# Mutating a minibinder against a bacterial NifU N-terminal domain

## The starting design

The design is an 85-residue minibinder, and its target is a bacterial NIF system FeS cluster assembly NifU N-terminal domain-containing protein. All structures and binding outcomes here are computational predictions, and none has been measured experimentally.

Target sequence: MDSKQMDSKQIDAKQMALYDPKLMKSYREAQHRGELENATFVSDVKNPSCGDHVIFAGIVQNGVLMTLKFSGDGSMLSQAFAERLCNHVIGKSVPEIMALGEVEAKNILEIELGPTRLKTVYWVLTVLQKGISNHA

Starting binder sequence: MSKKPISDEEAREKLLELAEKLKGKPLDDQGQAQARRLAAMGKNPKATLGASEEAIKELLRELKEKYPEYAEEFENIFRRWLANQ

Computed backbone of the complex, before any changes:
């Protein structure tokens, strides 16, 4: 890959990352899409910047997130990340989940994205954290 | 498998053992989440098994997908615990 193609390579890498097999698998085969009966919290927040809409519903028991589902009209990226986030946080304590930040979100994502799309990913994490903090 | 009702403490022992058996497998993120969830239930069965049928249904659904023998054992533990409540 040539340095003279840096702008083209960066654009191609961002486009290729959105079609990354792991990202597409998370989106297509999501196990945590849906709603929960008797959820202990619901966080229903629209992204003010782009209109993405992700809803989390979860059950916290004895300080641990026992299950989590997401819904809403979020983008493919938002939904794929929400699925990965569910797998990362289910079974963890509330303090562990509240301690997650941008470094952890990047690790959960496992692909490289440009700054604009990373903000969407971080926003999804904050929707979850807002819901969990209101439960306490 | 035995159908004898089990106490909270017996459920604790069985759930923690089941969680450790699952942790001994090579797990992806989804499998690790299930092992953490089983361990959490084992630490306090009354506060977790008794609190939400929906959380139990979701655990069983995920276990049946990739770890059906663990789903079967969990279901046995849960039914026997319920029988003693």
């Amino acid at each position: 890959m040539d340095s003279k193609q840096m702008d083209s390579k960066q654009i191609d890498a961002k486009q290729m990352a959105l079609y990354d097999p792991k990202l597409m698998k998370s989106y297509r085969e999501a196990q945590h899409r849906g709603e929960l009966e008797n959820a202990t919290f619901v966080s229903d927040v629209k992204n003010p910047s782009c209109g993405d809409h992700v809803i989390f519903a979860g059950i916290v028991q004895n300080g641990v997130l026992m299950t989590l589902k997401f819904s809403g009209d979020g983008s493919m990226l938002s939904q794929a990340f929400a699925e990965r986030l569910c797998n990362h946080v289910i079974g963890k304590s509330v303090p562990e989940i509240m301690a997650l930040g941008e470094v952890e979100a990047k690790n959960i994502l496992e692909i490289e994205l440009g700054p604009t799309r990373l903000k969407t990913v971080y926003w999804v994490l904050t929707v979850l954290q807002k819901g969990i903090s209101n439960h306490a | 498998m035995s159908k004898k009702p089990i106490s909270d403490e017996e459920a604790r022992e069985k759930l923690l053992e089941l969680a450790e058996k699952l942790k001994g497998k090579p797990l992806d993120d989804q499998g690790q989440a299930q092992a953490r969830r089983l361990a959490a239930m084992g630490k306090n069965p009354k506060a977790t098994l008794g609190a939400s049928e929906e959380a139990i249904k979701e655990l069983l659904r995920e276990l049946k997908e990739k770890y059906p023998e663990y789903a079967e054992e969990f279901e046995n533990i849960f039914r026997r615990w319920l029988a003693n409540q």

The binder meets the target with three helices. On helix 2, Arg36 hydrogen-bonds to the target backbone at Asn87, His88 and Ile90, while Ala40 and Met41 rest against target Met66. On helix 3, Ala47 and Ala51 lie beside target Asn62 and Gln61, respectively. On helix 4, Glu58 forms a salt bridge with target Lys69, and Arg61 and Glu62 hydrogen-bond to target Gln31 and His32, respectively.

## Round 1: Ser52Asn

Ser52Asn gives a predicted gain. In this binder loop, serine only grazes target Ile59 and Gln61. Asparagine packs against Ile59 and hydrogen-bonds to the backbone of target Asn38, so its longer reach probably helps. Nearby, binder Thr48 gains a backbone hydrogen bond to target Gln61 and binder Ala55 meets Ile59, although binder Ala51 loosens from Gln61. The mutation is carried forward.

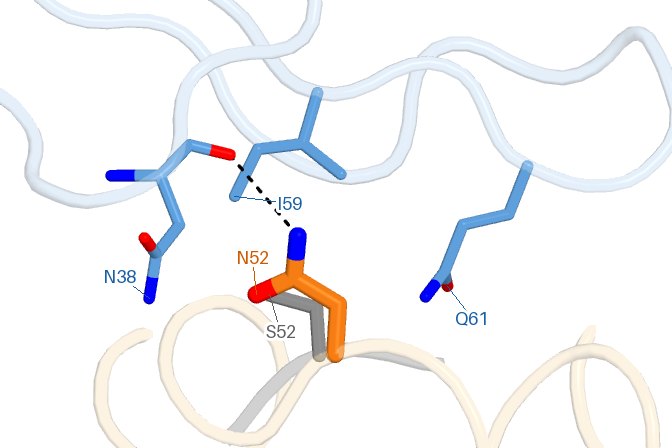
Ser52Asn beside target Asn38, Ile59 and Gln61, with the old side chain gray, the new one orange and target residues blue. Here and below, any dashes link polar atoms that lie close in one sampled model; some don't hold up in repeat predictions, and the text doesn't count them.

## Round 2: Arg36Phe

Arg36Phe causes a large predicted loss against the best design so far. From helix 2, arginine donates hydrogen bonds to the target backbone where a helix runs into a loop, and lies along target Gly91 and Lys92. A phenyl ring has no such donors, a likely reason for the loss, though the variant cannot be placed reliably on the target. Arg36 stays.

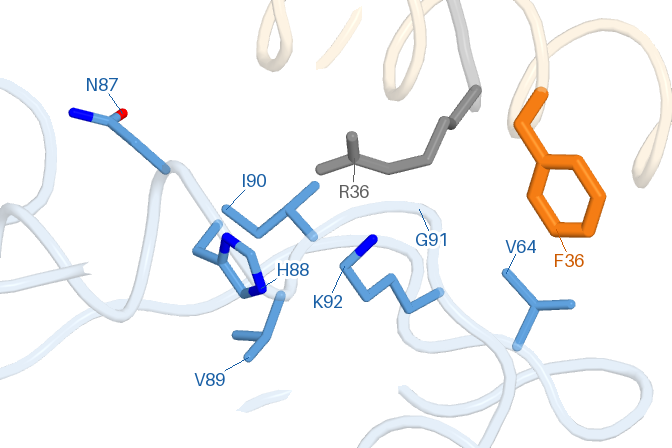
Arg36Phe with target Asn87, His88, Ile90, Gly91 and Lys92.

## Round 3: Glu65Thr

With Glu65Thr, predicted binding is essentially unchanged. On helix 4, glutamate only brushes target Gln31, and the shorter threonine has no lasting contact. There seems to be little to lose here, and the mutation is not adopted.

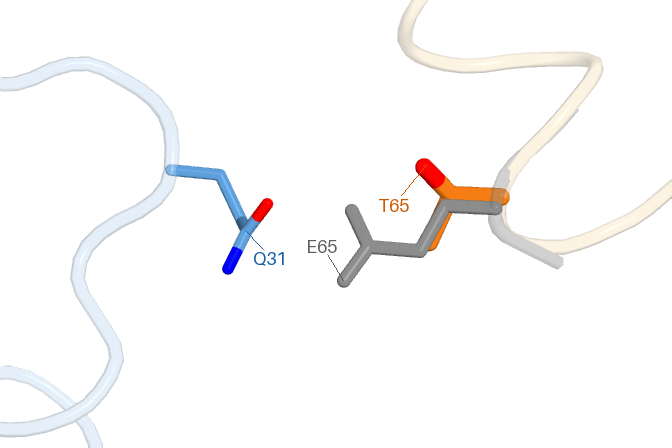
Glu65Thr near target Gln31.

## Round 4: Ala33Lys and Ala40Arg

Together, Ala33Lys and Ala40Arg are predicted to be very harmful. Both helix 2 alanines face hydrophobic target residues: Ala33 meets Ile90, and Ala40 meets Val64 and Met66. Long, charged side chains may fit these close contacts poorly, but the variant's placement is uncertain and neither mutation can be singled out. Both are discarded.

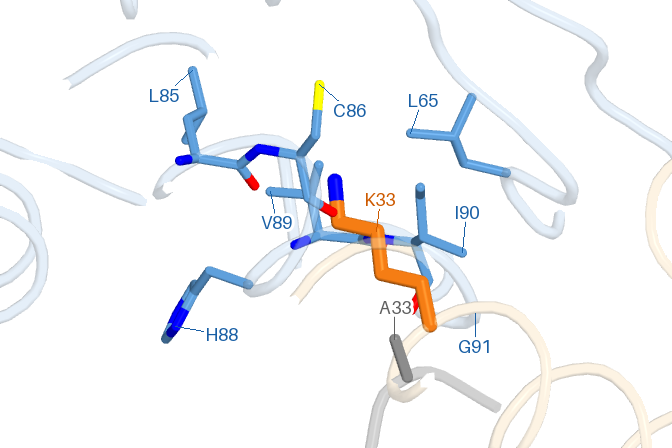
Ala33Lys, overlaid on the earlier design's pose, near target His88, Val89, Ile90 and Gly91.

## Round 5: Arg36Trp

Predicted binding is sharply reduced by Arg36Trp, and again no dependable pose emerges. Tryptophan has a ring NH, but its rigid bulk probably cannot reproduce arginine's hydrogen bonds to the backbone of target Asn87, His88 and Ile90. The binder keeps Arg36.

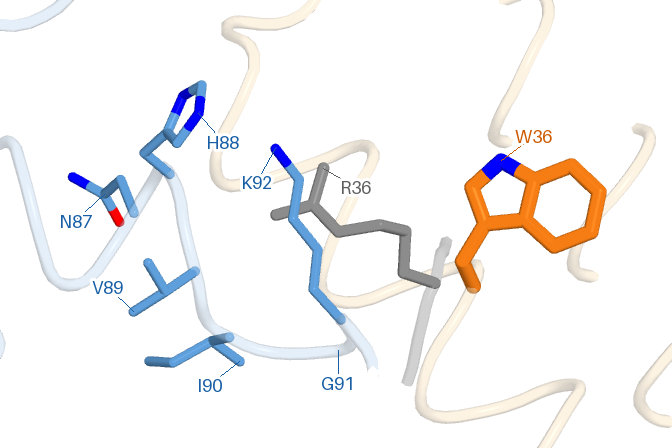
Arg36Trp, overlaid on the earlier design's pose, near target Asn87, His88 and Ile90.

## Round 6: Arg61Tyr and Glu65Met

Arg61Tyr with Glu65Met brings a large predicted loss. Binder Arg61 hydrogen-bonds to the backbone of target Gln31, despite the like charge of target Lys69 nearby. Neither new side chain holds a contact, and binder Arg37 loses its hold on target Met66 and Thr67. Round 3 makes position 61 the likelier cause, but methionine at 65 is not tested alone. The pair is dropped.

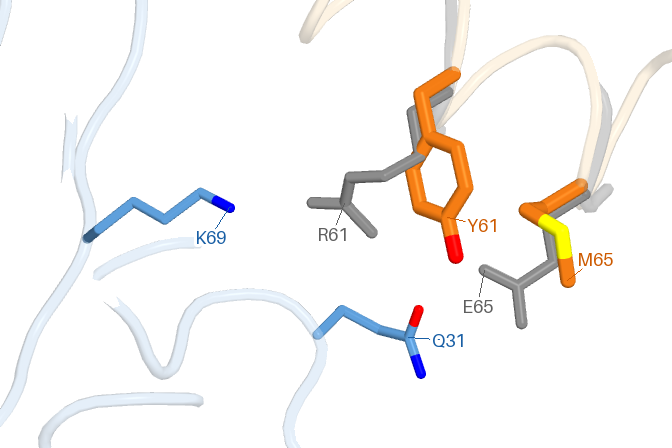
Arg61Tyr and Glu65Met with target Gln31 and Lys69.

## Round 7: Thr48Asn

Thr48Asn is predicted to be harmless, with no clear gain. This helix 3 position keeps its backbone hydrogen bond to target Gln61, and asparagine adds side-chain bonds to target Gln61 and Asn62. These may simply replace bonds to water, which would bring little net benefit. Thr48 remains.

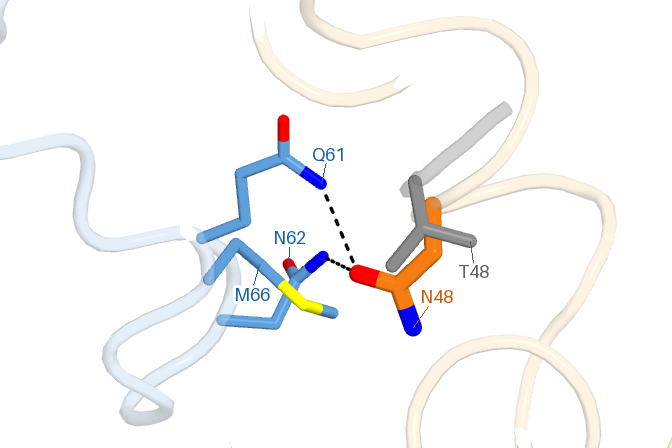
Thr48Asn beside target Gln61, Asn62 and Met66.

## Round 8: Glu54Lys and Glu58Lys

The combination of Glu54Lys and Glu58Lys greatly reduces predicted binding. On helix 4, Glu54 lies against target Leu36, Glu37 and Ile59, while Glu58 pairs with target Lys69. Lysine at 54 could complement Glu37, but lysine at 58 would turn an attraction into a repulsion. That explanation is tentative, since the mutations come together and yield no trustworthy pose. Neither is kept.

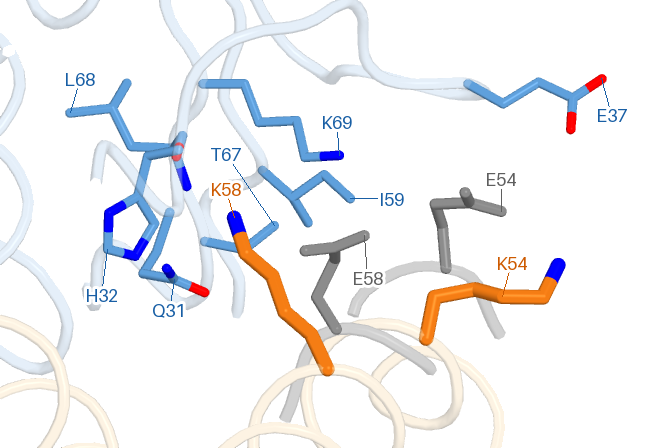
Glu54Lys and Glu58Lys, overlaid on the earlier design's pose, near target Glu37, Ile59 and Lys69.

## Round 9: Ala33Arg and Glu65Tyr

A large predicted loss follows Ala33Arg and Glu65Tyr. Where alanine simply rests on target Ile90, arginine hydrogen-bonds to the backbone of target Asn87 and Ile90 and brings its charge near target Lys92. The binder shifts, and its Arg36 loses the bond to Asn87 while finding target Gly91 and Glu96. Tyr65 holds no contact. The two arginines may compete for the same stretch of backbone, though the tyrosine's share is unknown. Both mutations are set aside.

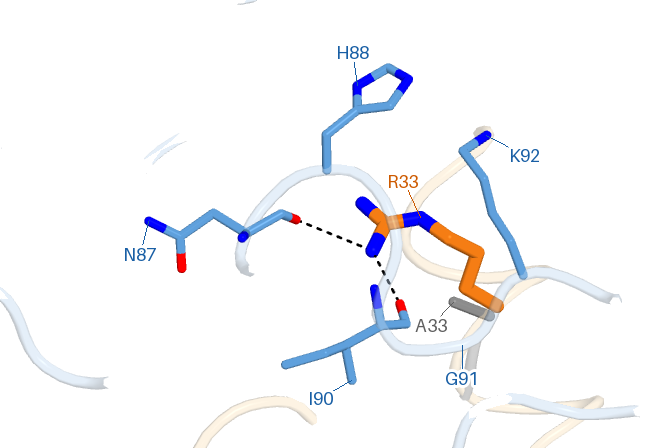
Ala33Arg, with the old binder overlaid on the new pose, near target Asn87, Ile90 and Lys92.

## Round 10: Gln30Asp and Ala51Ser

Gln30Asp and Ala51Ser are jointly predicted to be very harmful. Gln30, on helix 2, packs against target Asn87, and Ala51, on helix 3, only skims target Gln61. Aspartate offers less packing surface, and both replacements tend to favor helices less. With no reliable pose, the cause stays unresolved, and the pair is discarded.

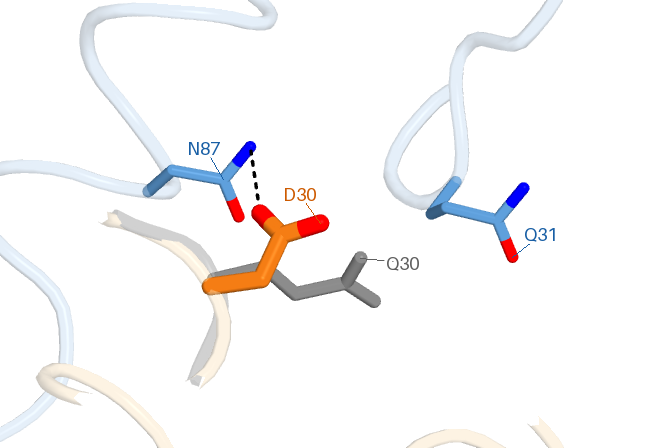
Gln30Asp with target Gln31 and Asn87.

## Round 11: Glu58Gln and Glu62Trp

Predicted binding is much reduced with Glu58Gln and Glu62Trp. Binder Gln58 lacks the charge for a salt bridge with target Lys69 and only brushes target Gln31 and His32. Binder Trp62 loses glutamate's hydrogen bond and packing with His32. Either lost polar contact could contribute, and both glutamates are retained.

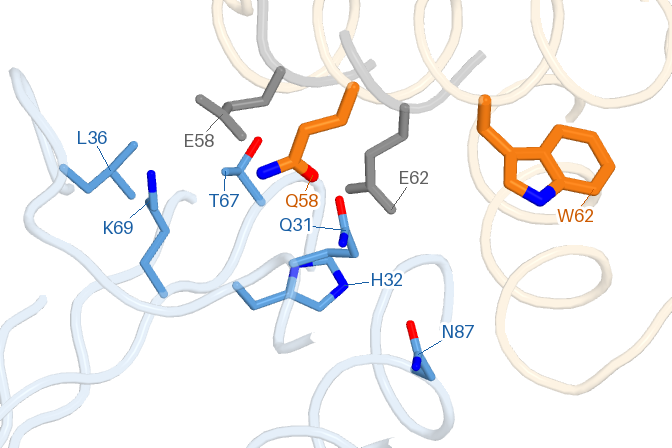
Glu58Gln and Glu62Trp near target Gln31, His32 and Lys69.

## Round 12: Met41Phe

Met41Phe produces a large predicted loss. Both side chains pack from helix 2 against target Met66, and the only contact lost is the backbone hydrogen bond from binder Thr48 to target Gln61. A rigid ring may fit less well than flexible methionine, but the contacts do not explain so large an effect. Met41 stays.

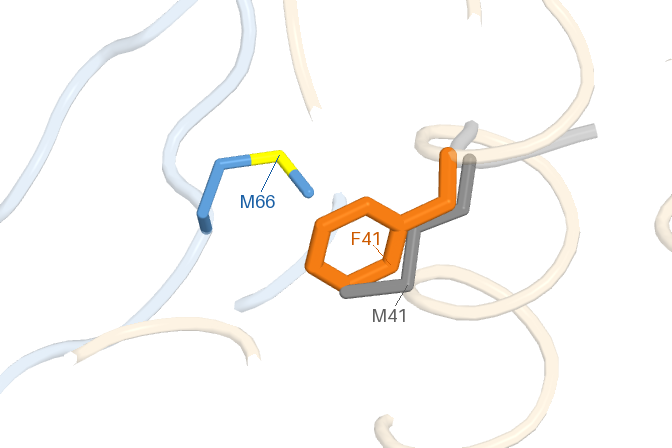
Met41Phe beside target Met66.

## Round 13: Ala47Leu and Glu58Val

Ala47Leu with Glu58Val is predicted to be very harmful. On helix 3, leucine packs against target Gln61, which alanine hardly reaches. Valine, however, gives up the salt bridge to target Lys69 and only grazes target Thr67, while binder Arg37 and Ala40 lose their packing with target Met66. The missing salt bridge is a plausible cause, though not an isolated one. Neither mutation is adopted.

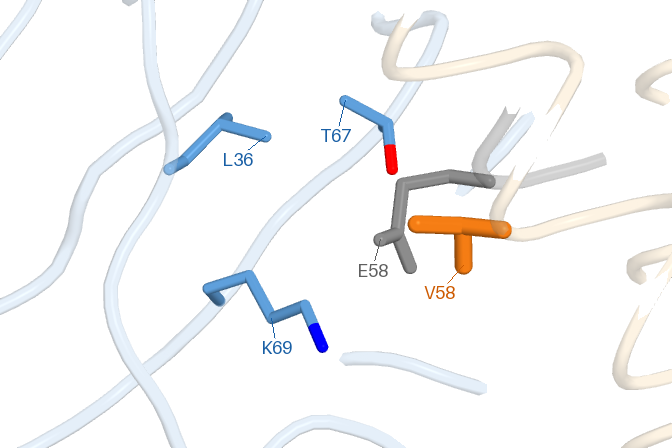
Glu58Val near target Leu36, Thr67 and Lys69.

## Round 14: Gln30Phe and Thr48His

Predicted binding is improved by Gln30Phe and Thr48His. Binder Phe30 keeps the contact with target Asn87 and extends it to target Gln31 and His32. Binder His48 replaces the backbone hydrogen bond to target Gln61 with a side-chain bond, and packs against both Gln61 and target Met66. The rings probably help by covering more surface, although their shares cannot be separated. Both join Asn52 in the best design so far.

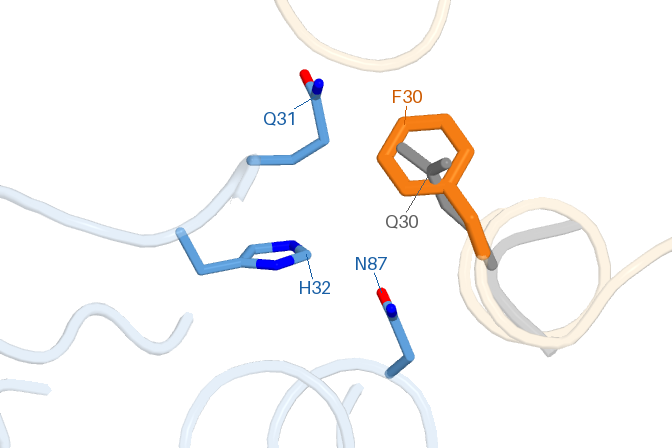
Gln30Phe with target Gln31, His32 and Asn87.

## Round 15: Glu62Trp

On its own, Glu62Trp gives a predicted loss. Tryptophan again finds no stable contact in place of glutamate's hydrogen bond and packing with target His32. Binder Arg37 also loses its packing with target Met66 and Ile90. His32 seems to prefer a hydrogen-bond acceptor to added bulk, so Glu62 stays.

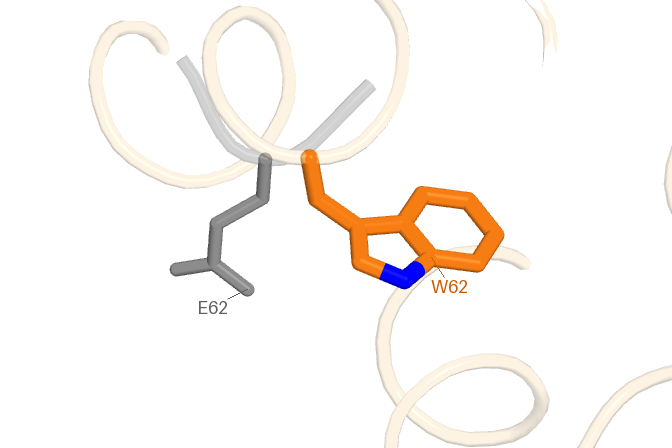
Glu62Trp, with the old binder overlaid on the new pose and no target residue close enough to draw.

## Round 16: Arg36Asn and Ala51Arg

Arg36Asn and Ala51Arg lead to a large predicted loss. Binder Asn36 can donate hydrogen bonds but appears too short, keeping only a packing contact with target Gly91. Binder Arg51 scarcely meets target Gln61, against which alanine packs. The result fits the earlier replacements of Arg36, though position 51 may contribute too. Both mutations are dropped.

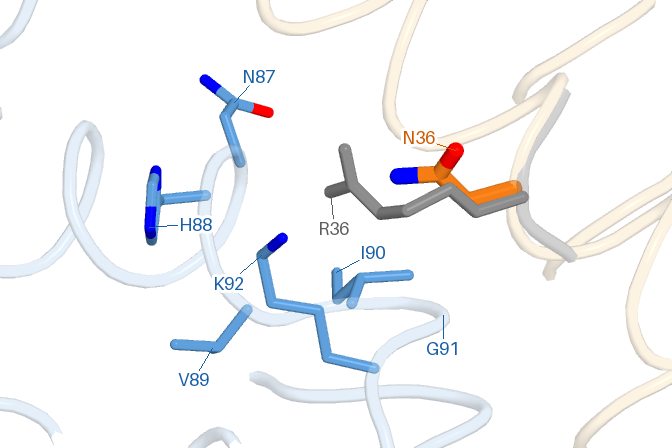
Arg36Asn near target Asn87, His88, Ile90 and Gly91.

## Round 17: Ala33Pro

Ala33Pro sharply reduces predicted binding. Proline packs against target Asn87 and Ile90 just as alanine does, but binder Phe30 and Glu62 lose their packing with target His32. Because proline lacks a backbone NH, it may distort helix 2 and displace its neighbors. Ala33 is retained.

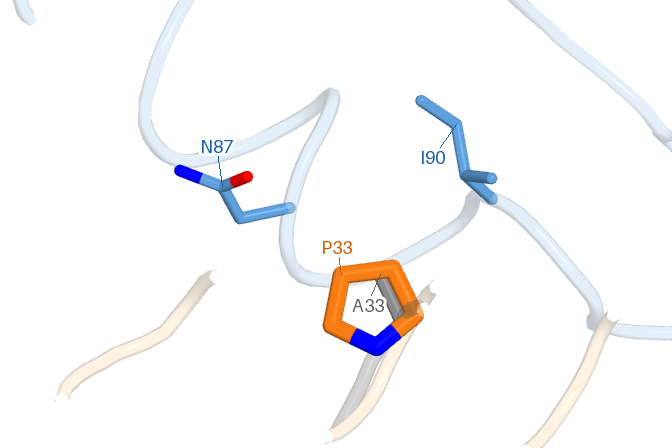
Ala33Pro beside target Asn87 and Ile90.

## Round 18: Ala55Ser

Ala55Ser is predicted to be very harmful. On helix 4, alanine rests against target Ile59, whereas serine holds no contact. The binder shifts, with its Phe30 leaving target Asn87 and its His48 leaving target Met66. A hydroxyl may be poorly tolerated beside the hydrophobic isoleucine. Ala55 stays.

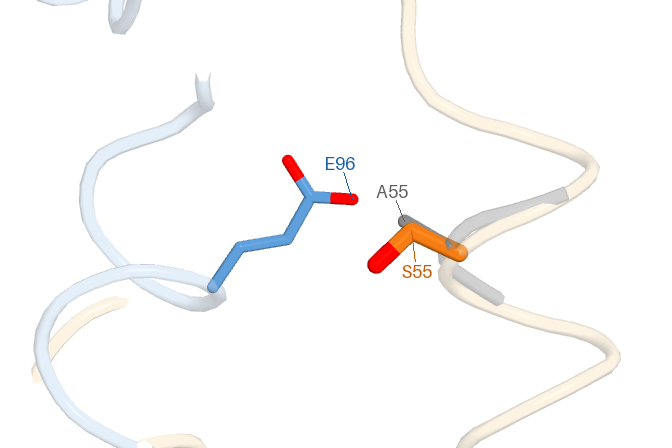
Ala55Ser, with the old binder overlaid on the new pose, near target Glu96.

## Round 19: Phe30Arg

Phe30Arg results in a predicted loss. Arginine still reaches target Gln31 and Asn87 but misses target His32, and binder Glu62 loses its hydrogen bond to that histidine. This suggests that the ring suits the site better than a flexible, charged chain. Phe30 is kept.

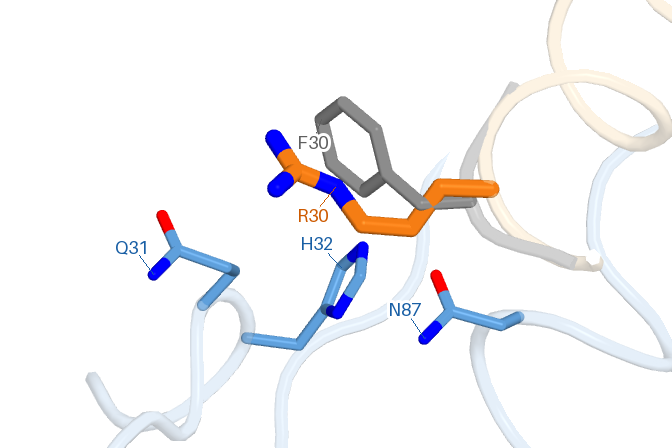
Phe30Arg with target Gln31, His32 and Asn87.

## The best design

The best design overall comes from round 14 and carries Gln30Phe, Thr48His and Ser52Asn. Its predicted binding is greatly improved over the start, and its interface is modelled with confidence.

Final binder sequence: MSKKPISDEEAREKLLELAEKLKGKPLDDFGQAQARRLAAMGKNPKAHLGANEEAIKELLRELKEKYPEYAEEFENIFRRWLANQ

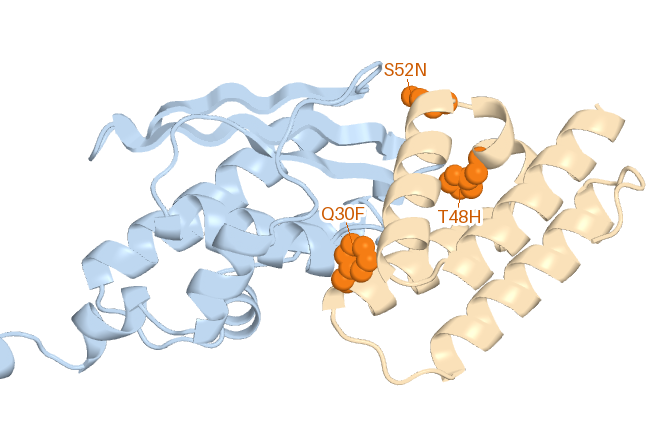
The whole final complex, with the target pale blue, the binder pale orange and side chains that differ from the start as orange spheres.

## What this target wants from a binder

The predictions favor polar side chains long enough to reach the target's backbone: binder Arg36 at Asn87, His88 and Ile90, and binder Asn52 at Asn38. They also favor binder Glu62 opposite target His32. Binder Glu58 at target Lys69 and binder Arg61 at target Gln31 look worth keeping, although both are changed only in paired mutations.

For packing, the predictions favor small, helix-friendly alanines at binder positions 33 and 55, against target Ile90 and Ile59, and flexible Met41 against target Met66. Rings are favored at binder positions 30 and 48, introduced as a pair, with phenylalanine spanning target Gln31, His32 and Asn87 and histidine covering target Gln61 and Met66.

The predictions argue against aromatic replacements at binder positions 36, 41 and 62, arginine at 30, proline at 33 and serine at 55. Less directly, they also disfavor long positive side chains at 33 and 40. Extra hydrogen bonds alone, as with Asn48, need not improve predicted binding.